# Editing a nanobody against a Turicibacter ferredoxin

Target, ferredoxin from Turicibacter (possibly a single domain): MSTRYQECVDECLACMKACNFCFNACLIDDHMEPFAHCIHLTKDCADICSFVAKALSSQTNFKNQLCQVCAEICRVCSVECMKHAHTYQHCLRCAQACESCAIACDKVLEVY

Starting nanobody, numbered sequentially along the chain: QVQLVESGGGLVQAGGSLRLSCAASGISVDYALLGWYRQAPGKERELVAGILGLGTSTYYADSVKGRFTISRDNAKNTVYLQMNSLKPEDTAVYYCAATDLYDPPDPYWGQGTQVTVSS

The site is a helical surface where the target's hydrophobic V79, M82 and L92 lie among polar residues such as H86 and E99. The nanobody meets it with all three CDR loops and framework Y37. All structures and effects on binding here are computed, and none is measured.

## Mutant 1

How is binding affected by S57→D and Y59→E?

Prediction: Negatively, so the starting design stays the running best.

In CDR2, S57 hydrogen-bonds to target E99, and Y59 lies against target V79, M82 and K83. The mutant has no reliable placement. An acid beside E99 and the loss of an aromatic ring could both contribute.

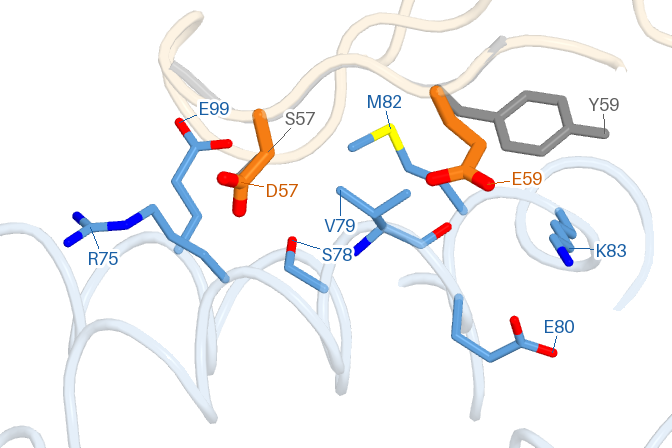
S57→D and Y59→E overlaid on the earlier pose near target V79, M82, K83 and E99, with old side chains gray, new ones orange and target residues blue. Throughout, dashed lines are the polar contacts of just the one model drawn; the text goes by what most predictions agree on, which may be fewer bonds.

## Mutant 2

Would one expect L33→Y with S57→T to bind less well than the running best?

Prediction: No, much better. Both edits carry forward.

In CDR1, Y33 keeps leucine's contacts with target M82, A85, H86 and L92 and adds a hydrogen bond to M82's backbone. T57 still bonds to target E99, now also through backbone, and nestles against target S78, V79 and M82. Neighbouring binder T56 gains a bond to E99 too. Both new side chains combine nonpolar surface with a hydroxyl, which may suit this mixed surface.

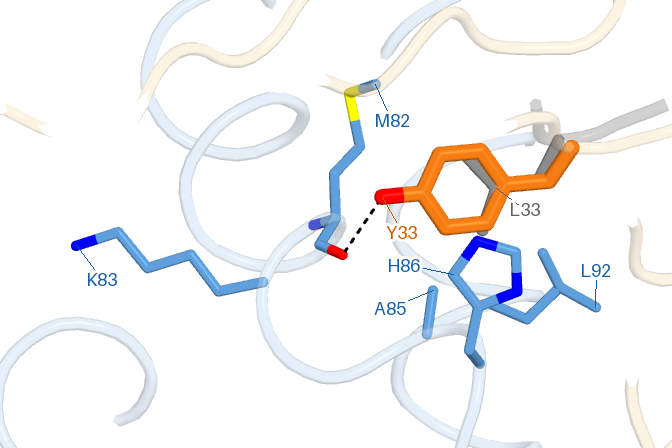
L33→Y beside target M82, A85, H86 and L92.

## Mutant 3

Is binding impaired by L34→Q and G35→L?

Prediction: Yes, severely.

Both original CDR1 residues only graze target H86, yet the mutant cannot be placed with confidence. Position 34 usually points into a nanobody's core, so glutamine may unsettle the fold, while leucine at 35 may crowd the interface.

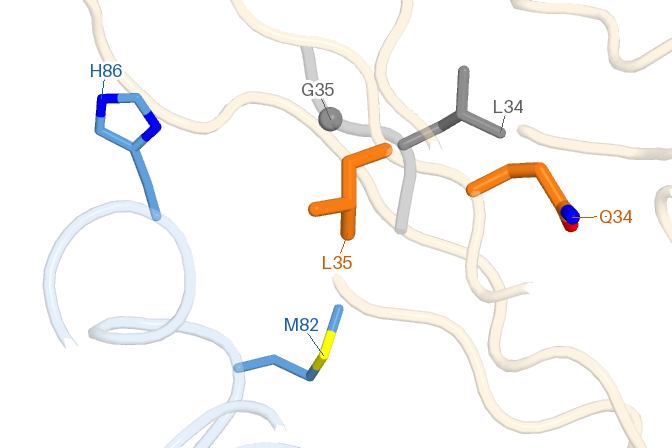
L34→Q and G35→L near target M82 and H86.

## Mutant 4

Is binding worse or better with G35→N?

Prediction: Far worse.

This edit alone leaves the binding pose uncertain. Glycine's slight contact with target H86 suggests that its value lies in leaving room, or in the backbone shape it allows.

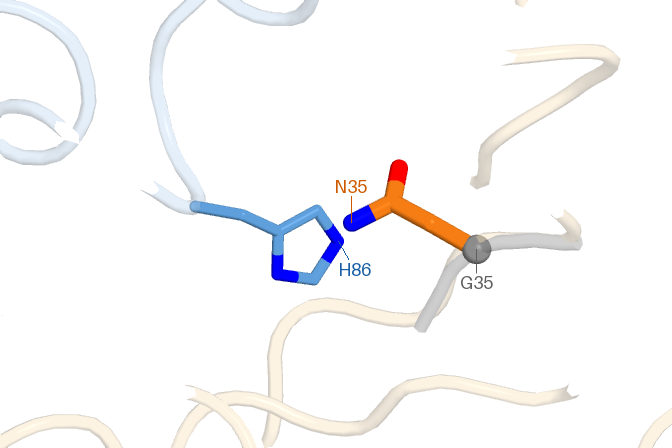
G35→N overlaid on the earlier pose near target H86.

## Mutant 5

With T58→I and L101→Y, would the complex be more or less stable?

Prediction: More stable. Both edits are kept.

CDR2 position 58 still just brushes target V79 and M82. In CDR3, Y101, like leucine, rests on target L92 and Q96 and makes a backbone hydrogen bond with target R93. Binder Y33 and Y37 gain bonds to target H86, while T99 loses its own and T57 loses one to target E99. The ring may cover the helix better, but the contacts do not single out a cause.

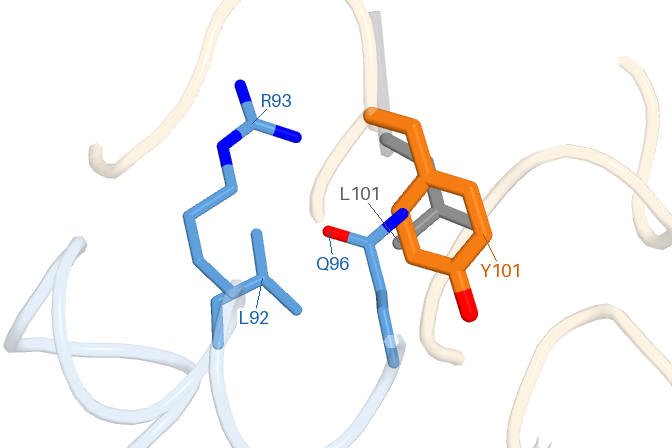
L101→Y beside target L92, R93 and Q96.

## Mutant 6

How is binding affected by P107→T?

Prediction: Positively, and T107 joins the running best.

In CDR3, proline only leans on target H86, whereas threonine hydrogen-bonds to its backbone. Binder T99 regains its bond to H86 as Y33 and Y37 give up theirs, and binder Y102 and D103 bond to target R93 and Q89, respectively. The new hydroxyl plausibly helps anchor the loop.

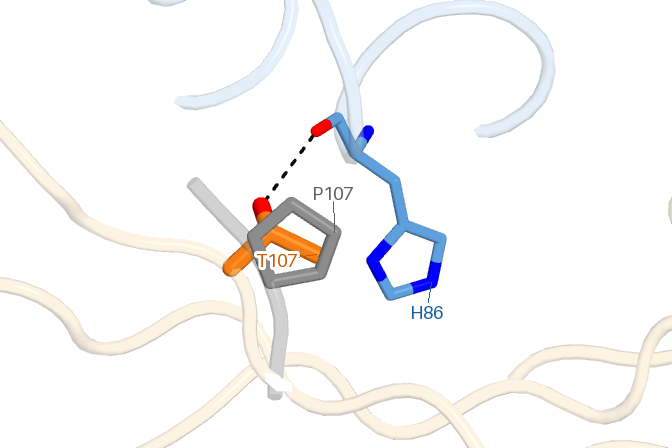
P107→T beside target H86.

## Mutant 7

Would one expect G50→V with I51→M to bind less well than the running best?

Prediction: Yes, far less well.

Both original CDR2 residues have only marginal contact with target M82, and no dependable pose emerges after the edits. Valine may fill needed space, or methionine may disturb the loop's base.

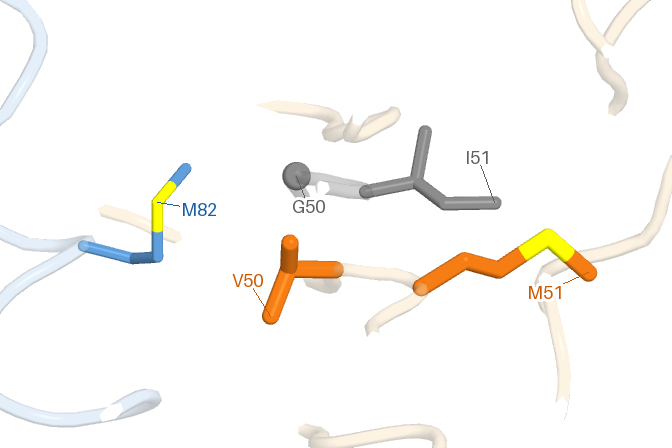
G50→V and I51→M near target M82.

## Mutant 8

Is binding impaired by Y33→N and T107→V?

Prediction: Yes, greatly.

The mutant's position on the target is unclear. Asparagine is probably too short to replace Y33 across target M82, A85, H86 and L92. Valine matches threonine's shape but lacks a hydroxyl to offer the H86 backbone. Either loss could matter.

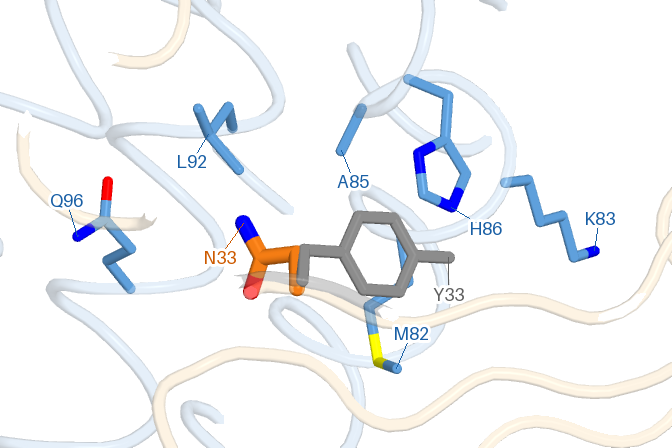
Y33→N overlaid on the earlier pose near target M82, A85, H86 and L92.

## Mutant 9

Is binding worse or better with Y101→F and P104→S?

Prediction: Worse.

F101 retains tyrosine's contacts with target L92, R93 and Q96. Binder P104 skims target Q89, while serine makes no lasting contact, and binder D103 now bonds to Q89 through backbone instead. CDR3 may loosen without the proline, though the missing tyrosine hydroxyl cannot be excluded.

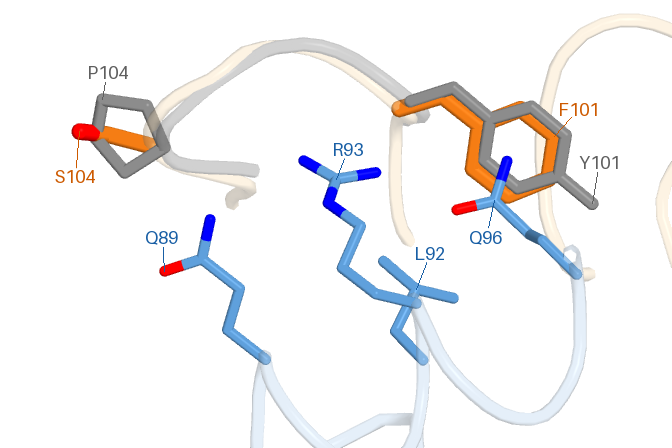
Y101→F and P104→S near target Q89, L92, R93 and Q96.

## Mutant 10

With G35→L and Y102→I, would the complex be more or less stable?

Prediction: Much less stable.

G35 sits at the edge of target H86, and Y102 makes a backbone bond with target R93. No trustworthy pose remains. Since replacing G35 alone is already costly, this says little about isoleucine at 102.

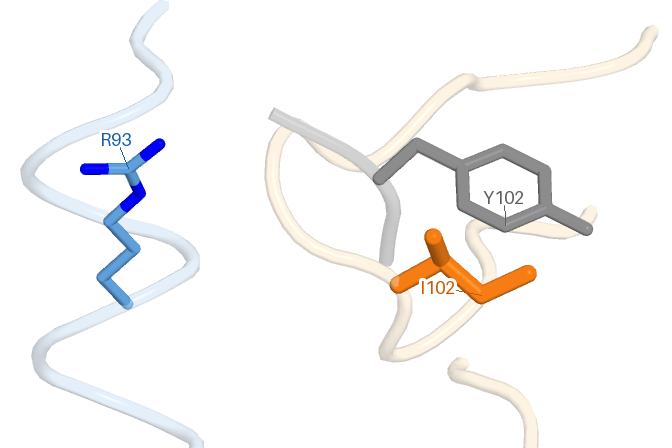
Y102→I near target R93.

## Mutant 11

How is binding affected by G55→N and T99→Q?

Prediction: Very negatively.

Binder G55 makes a backbone bond with target E99, and binder T99 bonds to target H86 while touching L92. The mutant finds no convincing pose. Asparagine might distort the CDR2 turn, or glutamine might be too long for threonine's place.

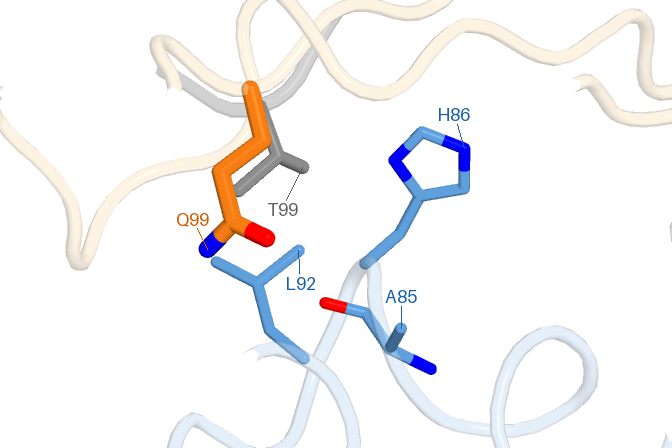
T99→Q overlaid on the earlier pose near target A85, H86 and L92.

## Mutant 12

Would one expect G35→R with P105→E to bind less well than the running best?

Prediction: Yes, much less well.

Bulky arginine replaces the glycine near target H86, and glutamate replaces a CDR3 proline seated against target Q89 and L92. The pose becomes unreliable. Losing G35 could suffice, so the effect of E105 stays unknown.

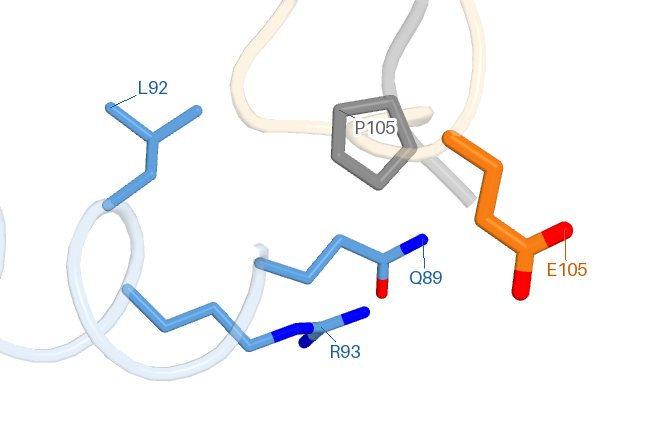
P105→E near target Q89, L92 and R93.

## Mutant 13

Is binding impaired by T99→Y and T107→A?

Prediction: Yes, sharply.

Both binder threonines hydrogen-bond to target H86, and without them the complex cannot be modelled confidently. Tyrosine may be too large here, and alanine has no side chain group able to make the bond.

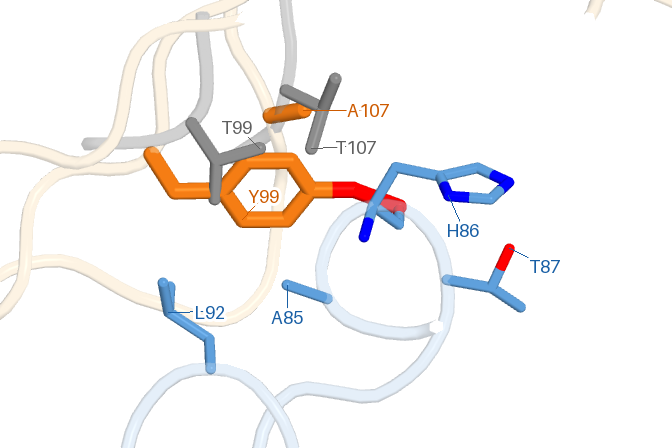
T99→Y and T107→A near target A85, H86 and L92.

## Mutant 14

Is binding worse or better with T99→I and Y102→D?

Prediction: Worse.

D102 preserves the backbone bond with target R93. I99 touches target H86 but loses threonine's hydrogen bond and its contact with target L92. Binder Y33 also loses its bond to target M82 and its contacts with A85 and H86. New bonds from binder Y37 to H86 and T57 to target S78 apparently do not compensate.

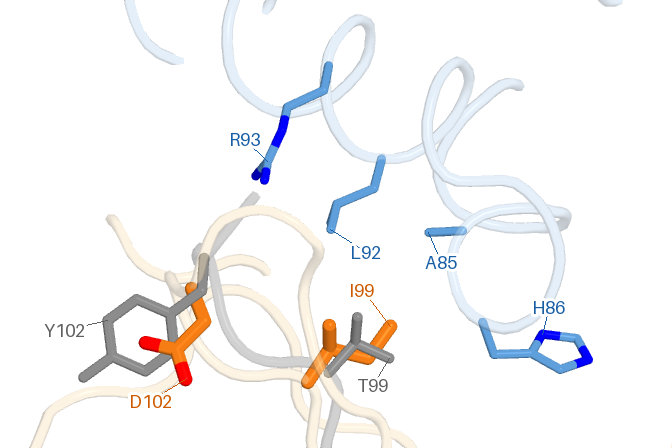
T99→I and Y102→D near target H86, L92 and R93.

## Mutant 15

With Y59→F and Y101→K, would the complex be more or less stable?

Prediction: Far less stable.

F59 keeps the contacts with target V79, M82 and K83, but K101 no longer engages target L92, Q96 or R93. Binder Y33 also leaves L92, which binder A32 now touches. Lysine is the likelier cause, perhaps because it is repelled by R93 and covers L92 poorly, though neither edit is tested alone.

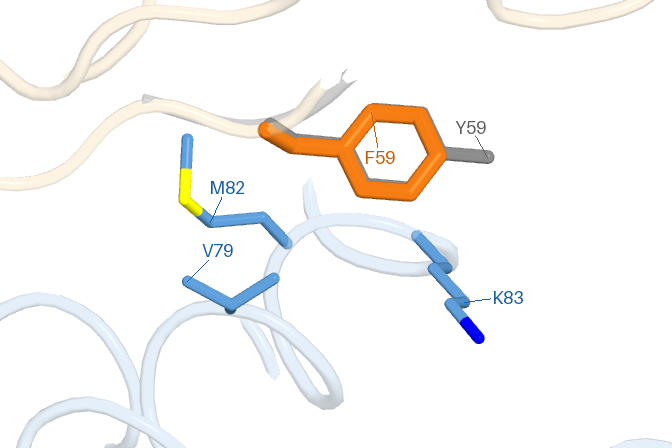
Y59→F beside target V79, M82 and K83.

## Mutant 16

How is binding affected by L54→F?

Prediction: Negatively.

In CDR2, both side chains lie against target E99, S100 and I103, and the backbone bond with E99 persists. The unchanged contacts do not explain the decline.

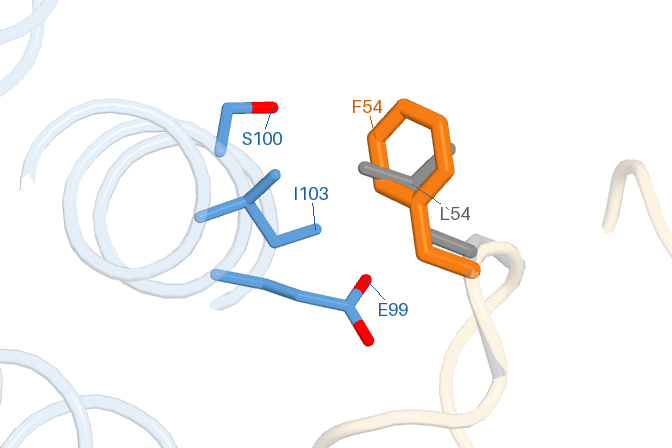
L54→F beside target E99, S100 and I103.

## What this target wants from a binder

The best design overall is mutant 6, carrying L33→Y, S57→T, T58→I, L101→Y and P107→T. Its modelled interface is confident, and it is predicted to bind far better than the start.

Final sequence: QVQLVESGGGLVQAGGSLRLSCAASGISVDYAYLGWYRQAPGKERELVAGILGLGTTIYYADSVKGRFTISRDNAKNTVYLQMNSLKPEDTAVYYCAATDYYDPPDTYWGQGTQVTVSS

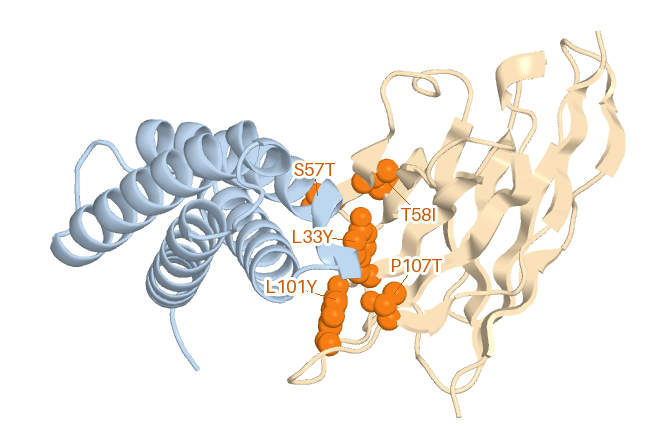
The final complex, with the target pale blue, the binder pale orange and side chains that differ from the start shown as orange spheres.

The predictions favor broad side chains over the target's hydrophobic patches: binder Y33 across M82, A85, H86 and L92, Y59 over V79, M82 and K83, and Y101 against L92 and Q96. They favor small hydrogen-bonding residues at its polar groups, with binder T99 and T107 at H86, and T56, T57 and the CDR2 backbone around E99. Leucine is preferred to phenylalanine at binder position 54.

They also favor keeping binder G35, since every replacement tried gives much weaker predicted binding. With less certainty, because these edits come in pairs, they argue against acids at binder 57 and 59, lysine at 101, larger residues at 50, 55 and 99, and removing the hydroxyl at 107 or the proline at 104.